Side-chain replacements in a minibinder against Cas2

The starting design was a helical minibinder of 63 residues, modelled against the CRISPR-associated endoribonuclease Cas2 from Planctomycetia.

Target sequence: MTNPTHYLICYDIADDRRRNRVANLLEGFGRRVQYSVFEAVLDRRLFDKLLSQLQALLDPADDSLTIYPVCAACVPRRIAMGLSAADWVQEPVVFVV

Starting design: NPYSEKEVKEKYPQAIKDFVESLKGMSKKERKELLKIYEKWAKQGGEIAYLVAKIALEELESQ

In silico complex, binder last:
Amino acid sequence: MTNPTHYLICYDIADDRRRNRVANLLEGFGRRVQYSVFEAVLDRRLFDKLLSQLQALLDPADDSLTIYPVCAACVPRRIAMGLSAADWVQEPVVFVV
Amino acid sequence: NPYSEKEVKEKYPQAIKDFVESLKGMSKKERKELLKIYEKWAKQGGEIAYLVAKIALEELESQ
């Protein structure tokens, strides 16, 4: 019935208190992949619940947060480098920037 | 360190409740597939979310 979707959640929040509250909320829904980036797999119900809670925490004048749905076919095509590459142990690709 | 189920229940009661409601709407197959994703994530920065999902499934299955 429901089809959970993979989401990438990215934010830029300067206020320490709000940033910590957003991070704590997101830790209950998904995993942190970068300092201000989380992944989650949510059906529509969970996604709507998360959205409502994020809206309550954000200050629209100062904060930005963007959510990218990732189609199922695209998820295994992710490329990880550095410390995160060990989590996708098949053929890691290393780039020096 | 590792988070206990007690700590997760205390700090994330709303997330557990939300997961229970979501899991109710899923088939048993869908629940297992979702939990497998979160279980994999437990060692990849997702320990809290895994425990939330696991506790939610246990609560749903115990009624």

The binder's second helix lay against a target helix bearing Leu46, Lys49 and Gln53, while its third helix covered the target strand around Val41. The start of its fourth helix and the preceding loop met the target's Glu27 to Arg32, partly through hydrogen bonds between the two backbones.

All structures and binding changes described here came from computational prediction, and none was measured. Each round made one replacement in the working design, meaning the best binder up to that point, and was judged against it.

Round 1. Changing methionine 26 to asparagine was predicted to impair binding severely. The binder's Met26, in the loop between its second and third helices, had rested against the target's Asp43. The variant could not be placed reliably on the target, so its contacts were unknown. A short, polar amide may have been unable to fill the space occupied by the long, flexible methionine.

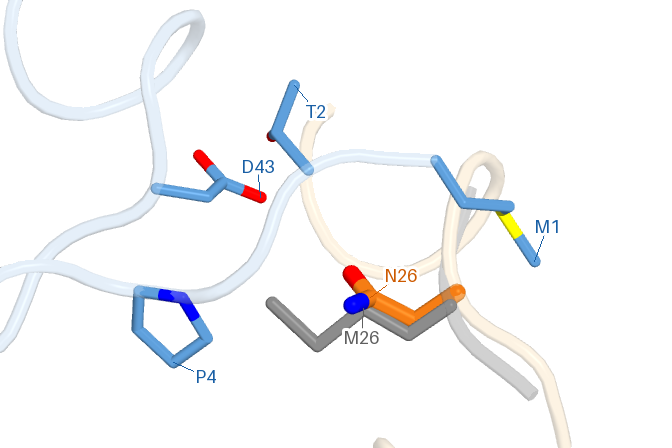
Methionine 26 to asparagine near the target's Met1, Thr2, Pro4 and Asp43, with the old side chain in gray, the new one in orange and target residues in blue. These views use one predicted model apiece and draw its polar contacts as dashes; the text follows the consensus of the predictions, so the two can differ.

Round 2. Replacing alanine 49 with phenylalanine brought a large predicted loss of binding. In the fourth helix, the binder's Ala49 had sat against the target's Phe29 and Gly30 and shared a backbone hydrogen bond with the target's Glu27. No dependable arrangement emerged for the variant. Where two backbones approach this closely, there is probably room for a methyl group but not for an aromatic ring.

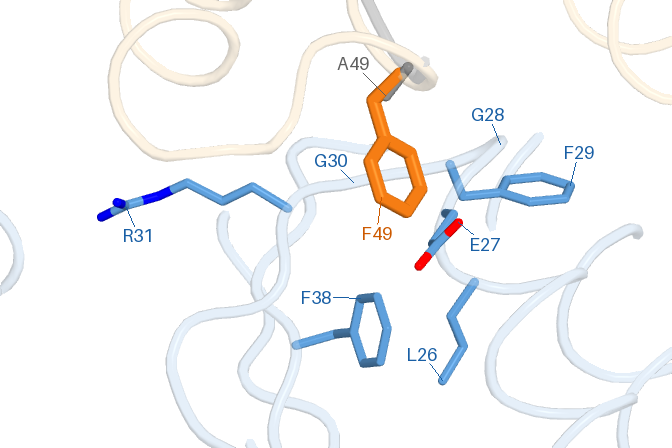
Alanine 49 to phenylalanine, overlaid on the earlier design's pose, beside the target's Glu27, Gly28, Phe29 and Gly30.

Round 3. Changing glutamate 30 to serine left predicted binding about the same. The binder's Glu30, early in the third helix, had only grazed the target's Thr2, and the shorter serine made no lasting contact. So marginal an interaction apparently cost little to give up, and the working design kept its glutamate.

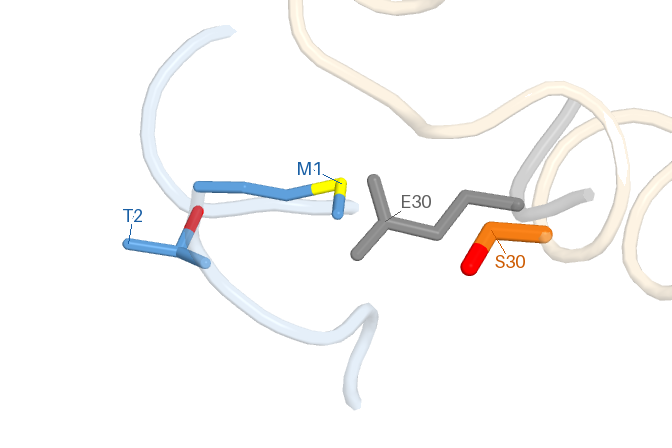
Glutamate 30 to serine near the target's Met1 and Thr2.

Round 4. The replacement of tyrosine 38 with serine was predicted to impair binding greatly. From the third helix, the binder's Tyr38 had formed hydrogen bonds to the backbone of the target's Phe29 and Val41. With serine, the modelled complex became too uncertain to interpret. Serine also carries a hydroxyl, but without the ring it presumably could neither reach those backbone groups nor fill the intervening space.

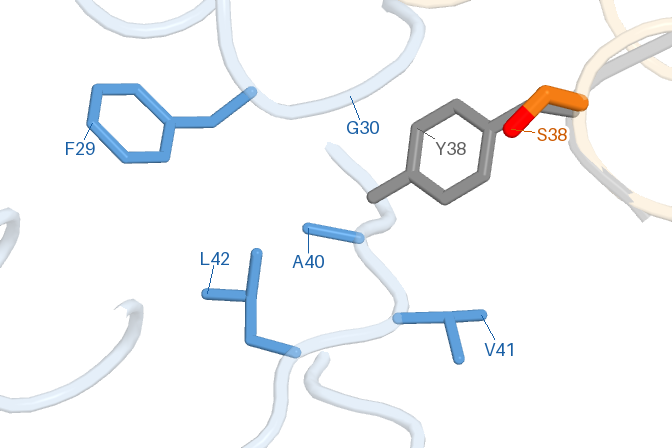
Tyrosine 38 to serine with the target's Phe29, Gly30, Ala40, Val41 and Leu42.

Round 5. Changing tyrosine 38 to phenylalanine was predicted to impair binding. The ring made only light contact with the target's Phe29 and Val41, and the hydrogen bonds to their backbone were gone. Elsewhere, the binder's Glu21 met the target's Arg45, while the binder's Asp18 lost its bond to the target's Gln53. The loss was milder than with serine, suggesting that the ring supplied useful bulk and also positioned a hydroxyl that mattered.

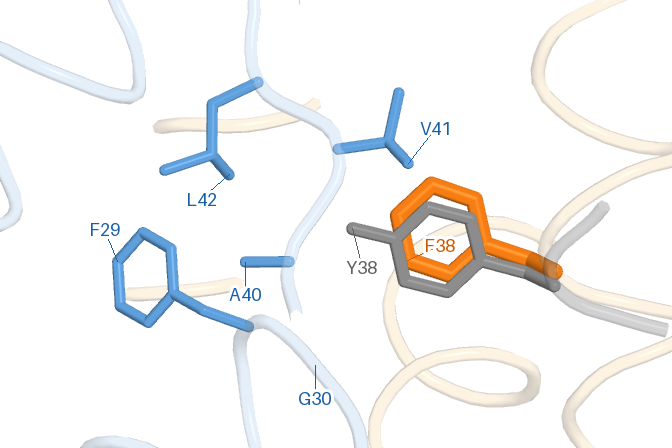
Tyrosine 38 to phenylalanine with the target's Phe29, Gly30, Ala40, Val41 and Leu42.

Round 6. When leucine 34 was changed to histidine, predicted binding weakened. The binder's Leu34, in the third helix, had leaned on the target's Val41. Histidine kept that contact, reached the target's Pro4 and added a hydrogen bond to the backbone of Val41, although the binder's Gln44 lost its backbone bond to the target's Arg31. Burying a polar ring beside nonpolar side chains may have cost more than the new bond returned.

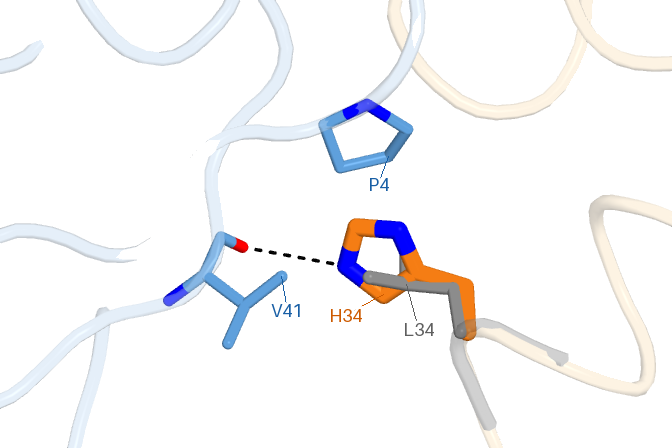
Leucine 34 to histidine beside the target's Pro4 and Val41.

Round 7. Changing alanine 42 to lysine was predicted to improve binding. Neither residue at this position in the third helix made sustained contact with the target, so the contacts did not explain the gain. An indirect effect on the helix or on the binder's overall charge was possible. Lys42 was carried forward in the new working design.

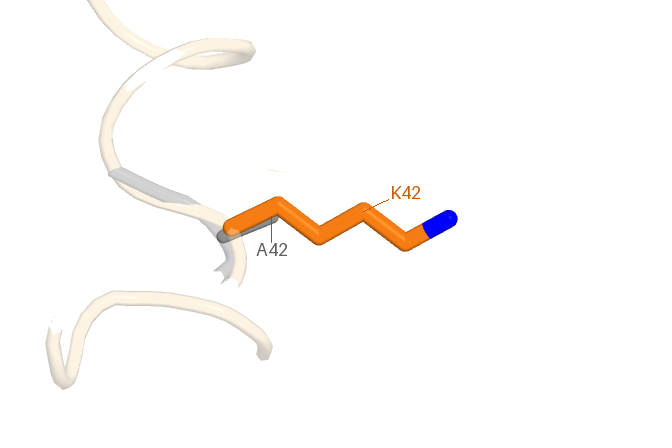
Alanine 42 to lysine, with no target residue near enough to be drawn.

Round 8. Replacing phenylalanine 19 with tyrosine made little difference to predicted binding. Both rings, projecting from the binder's second helix, nestled against the target's Phe29 and Leu46. Tyrosine added a hydrogen bond to the backbone of Phe29, but the binder's Tyr38 lost its own bond there. One bond seemed simply to have displaced another, and Phe19 was retained.

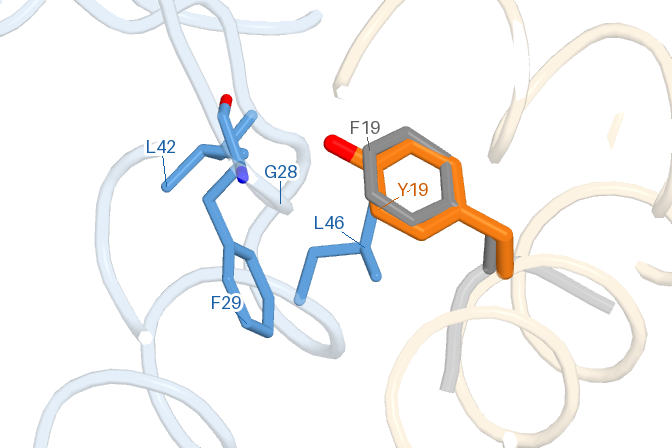
Phenylalanine 19 to tyrosine among the target's Gly28, Phe29, Leu42 and Leu46.

Round 9. The change from glutamine 44 to leucine was predicted to impair binding sharply. In the working design, the binder's Gln44, in the loop after the third helix, only brushed the target's Arg31, Arg32 and Asp87. Leucine sat more closely against Arg31 and Asp87 and formed a backbone hydrogen bond to Arg31. Farther away, the binder's Glu21 gained contact with the target's Arg45, but its Asp18 and Phe19 lost their holds on the target's Gln53 and Phe29, respectively. A nonpolar side chain may have suited these charged neighbors poorly and shifted the whole binder.

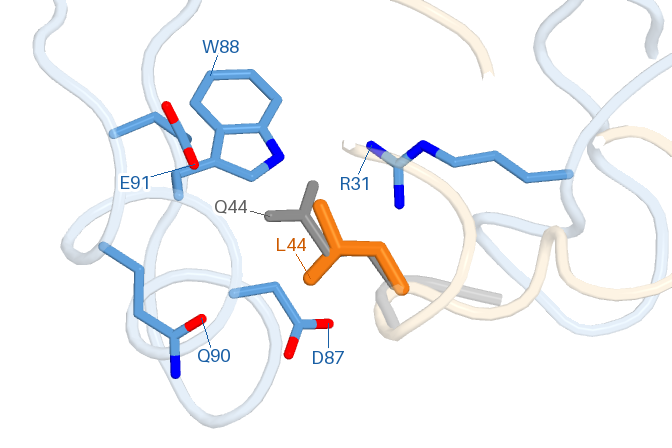
Glutamine 44 to leucine near the target's Arg31, Asp87, Trp88, Gln90 and Glu91.

Round 10. Changing aspartate 18 to lysine caused a steep drop in predicted binding. The binder's Asp18, in the second helix, had lain against the target's Lys49 and formed a hydrogen bond with the target's Gln53. The variant had no trustworthy placement. Reversing the charge probably turned a favorable pairing with Lys49 into repulsion.

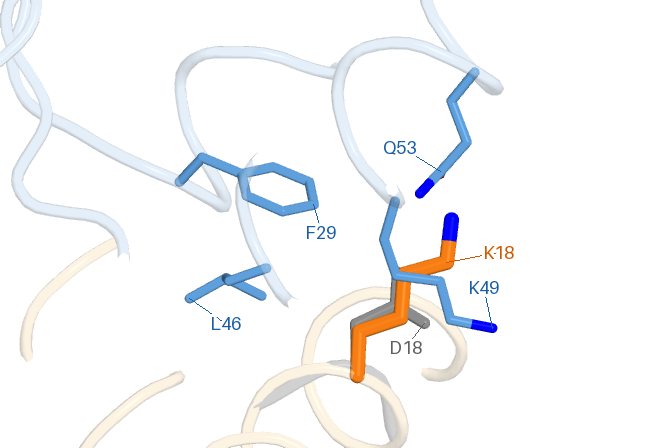
Aspartate 18 to lysine, overlaid on the earlier design's pose, with the target's Phe29, Leu46, Lys49 and Gln53.

Round 11. Predicted binding was essentially unchanged on replacing lysine 40 with alanine. The binder's Lys40, in the third helix, had made glancing contact with the target's Glu91, and alanine made none that persisted. Despite their opposite charges, the pair apparently contributed little, as is common for loose pairs exposed to water. The working design kept Lys40.

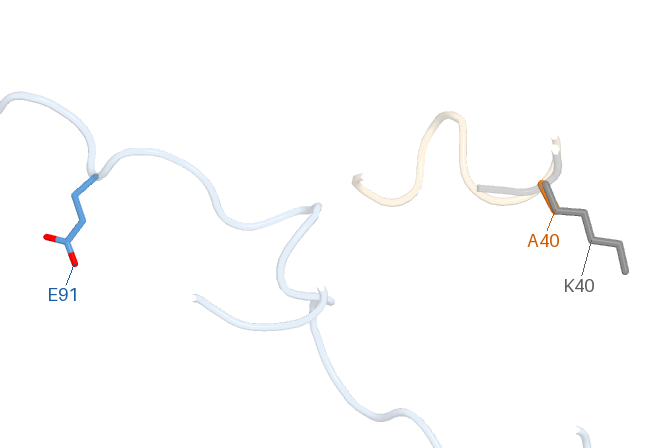
Lysine 40 to alanine near the target's Glu91.

Round 12. Changing serine 22 to arginine was predicted to impair binding heavily. The binder's Ser22, in the second helix, had formed a hydrogen bond with the target's Asp43 while fitting against the target's Leu46. The variant's position on the target could not be established. Although arginine can pair with aspartate, it was probably too large for this site, and it would also have brought positive charge near the target's Arg45.

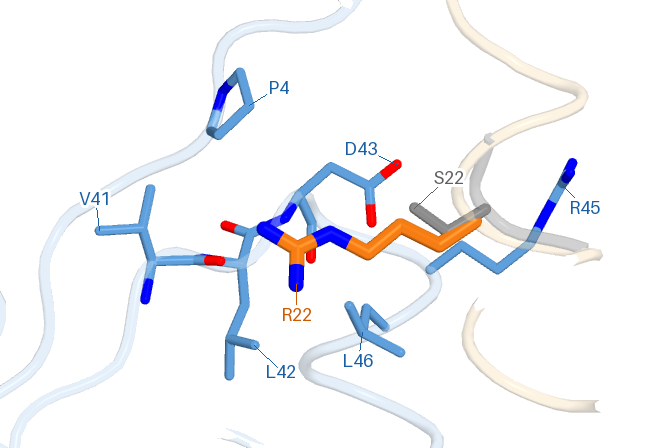
Serine 22 to arginine, overlaid on the earlier design's pose, with the target's Leu42, Asp43, Arg45 and Leu46.

Round 13. Replacing glutamate 30 with methionine was predicted to improve binding. In the working design, the binder's Glu30 had formed a hydrogen bond with the target's Thr2. Methionine instead settled against the target's Asn3 and Pro4. Since serine had changed little earlier, the gain likely came from a long, nonpolar side chain covering this patch, more than from removing the charge. Met30 joined Lys42 in the working design.

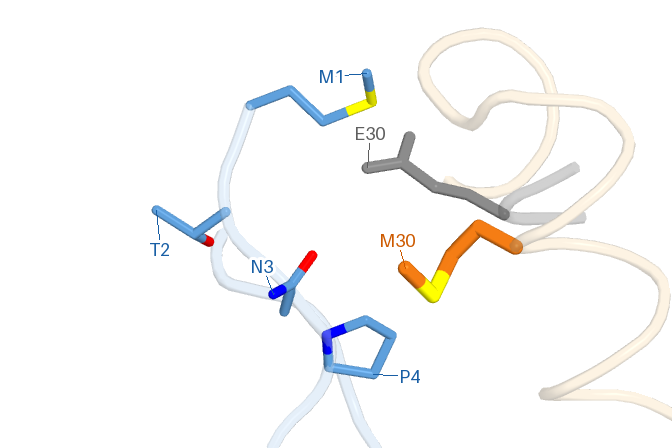
Glutamate 30 to methionine beside the target's Met1, Thr2, Asn3 and Pro4.

Round 14. With aspartate 18 changed to valine, binding was predicted to weaken. Valine touched the target's Leu46 and Lys49 but could not form the hydrogen bond to the target's Gln53. The binder's Ala15 gained contact with the target's Phe29, while its Met30 lost contact with the target's Asn3. Together with the larger loss for lysine, this suggested that the site preferred a negative charge able to accept a hydrogen bond.

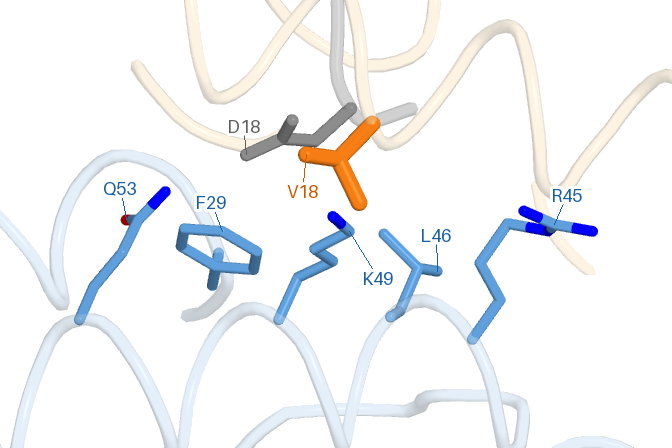
Aspartate 18 to valine with the target's Phe29, Arg45, Leu46, Lys49 and Gln53.

Round 15. Changing tryptophan 41 to methionine was predicted to impair binding. From the third helix, the binder's Trp41 had spread across the target's Gly30, Arg31, Glu39, Ala40 and Val41. Methionine no longer reached Gly30 or Glu39, and the binder's Gly45 lost its backbone hydrogen bond with the target's Arg32. The binder's Glu21 gained a salt bridge to the target's Lys49, and its Gln44 moved against the target's Arg31, but these did not compensate. A narrow chain seemed a poor substitute for the broad, flat indole ring.

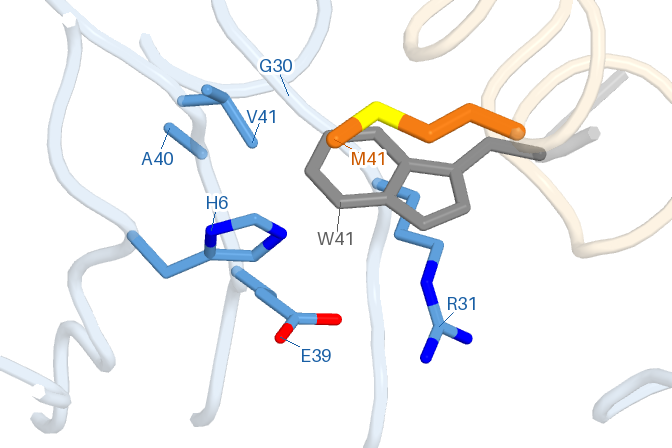
Tryptophan 41 to methionine against the target's Gly30, Arg31, Glu39, Ala40 and Val41.

Round 16. Replacing tyrosine 12 with glycine produced a major loss of predicted binding. The binder's Tyr12, in the loop before the second helix, had covered the target's Gly28 and formed a hydrogen bond to the backbone of the target's Asn24. No reliable complex was obtained for the variant. Glycine removed both ring and hydroxyl and may also have loosened the loop, so these effects could not be separated.

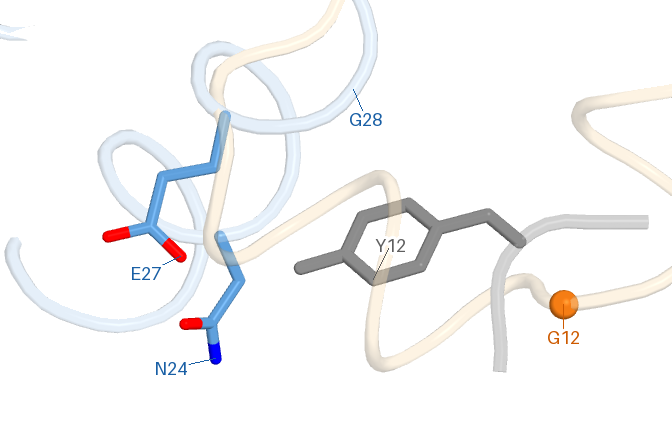
Tyrosine 12 to glycine, overlaid on the earlier design's pose, near the target's Asn24, Glu27 and Gly28.

Round 17. Changing serine 27 to alanine was predicted to impair binding by a wide margin. The binder's Ser27 had only skimmed the target's Met1, and alanine actually made closer contact, so the contacts did not account for the loss. Serine just before a helix often caps it by bonding to exposed backbone NH groups, and Ser27 may have steadied the third helix in this way.

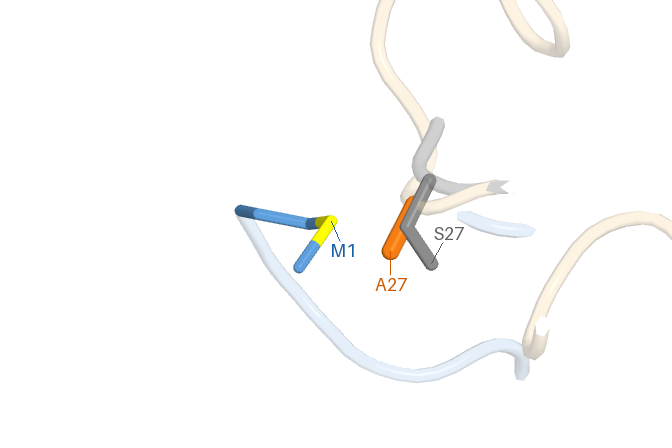
Serine 27 to alanine beside the target's Met1.

The best design overall was the working design from round 13, which combined alanine 42 to lysine with glutamate 30 to methionine. It was predicted to bind far better than the starting design, and its interface was modelled with confidence. It kept the main original contacts, while the binder's Met30 and Leu34 both reached the target's Pro4 and its Glu21 formed a salt bridge with the target's Arg45.

Final design: NPYSEKEVKEKYPQAIKDFVESLKGMSKKMRKELLKIYEKWKKQGGEIAYLVAKIALEELESQ

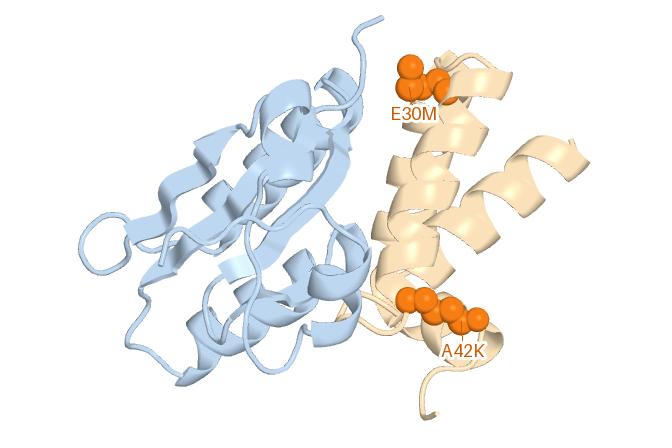
The whole final complex, with the target in pale blue, the binder in pale orange and the side chains that differ from the start as orange spheres.

Against this target, the predictions favor a binder that covers the surface around the target's Phe29, Gly30 and Val41 with aromatic rings and bonds to the exposed backbone nearby. On the binder, that means tryptophan at 41, tyrosine at 38 and 12, and either phenylalanine or tyrosine at 19. They favor small binder residues where the chains come close, as with Ala49 over the target's Gly30 and Ser22 beside the target's Asp43. Toward the target's Pro4, Val41 and Asp43, they favor the binder's nonpolar Met30, Leu34 and Met26. Facing the target's Lys49 and Gln53, they favor aspartate at binder position 18. The binder's Gln44, Ser27 and Lys42 were also preferred, for less certain reasons, whereas its Lys40 appeared dispensable.

The predictions argue against bulk at binder positions 22 and 49, positive charge at 18, leucine at 44, the polar residues tried at 26 and 34, and trimming the rings at 12, 38 and 41. They also caution against judging a replacement by its new contacts alone, since several variants gained a contact and were still predicted to bind less well.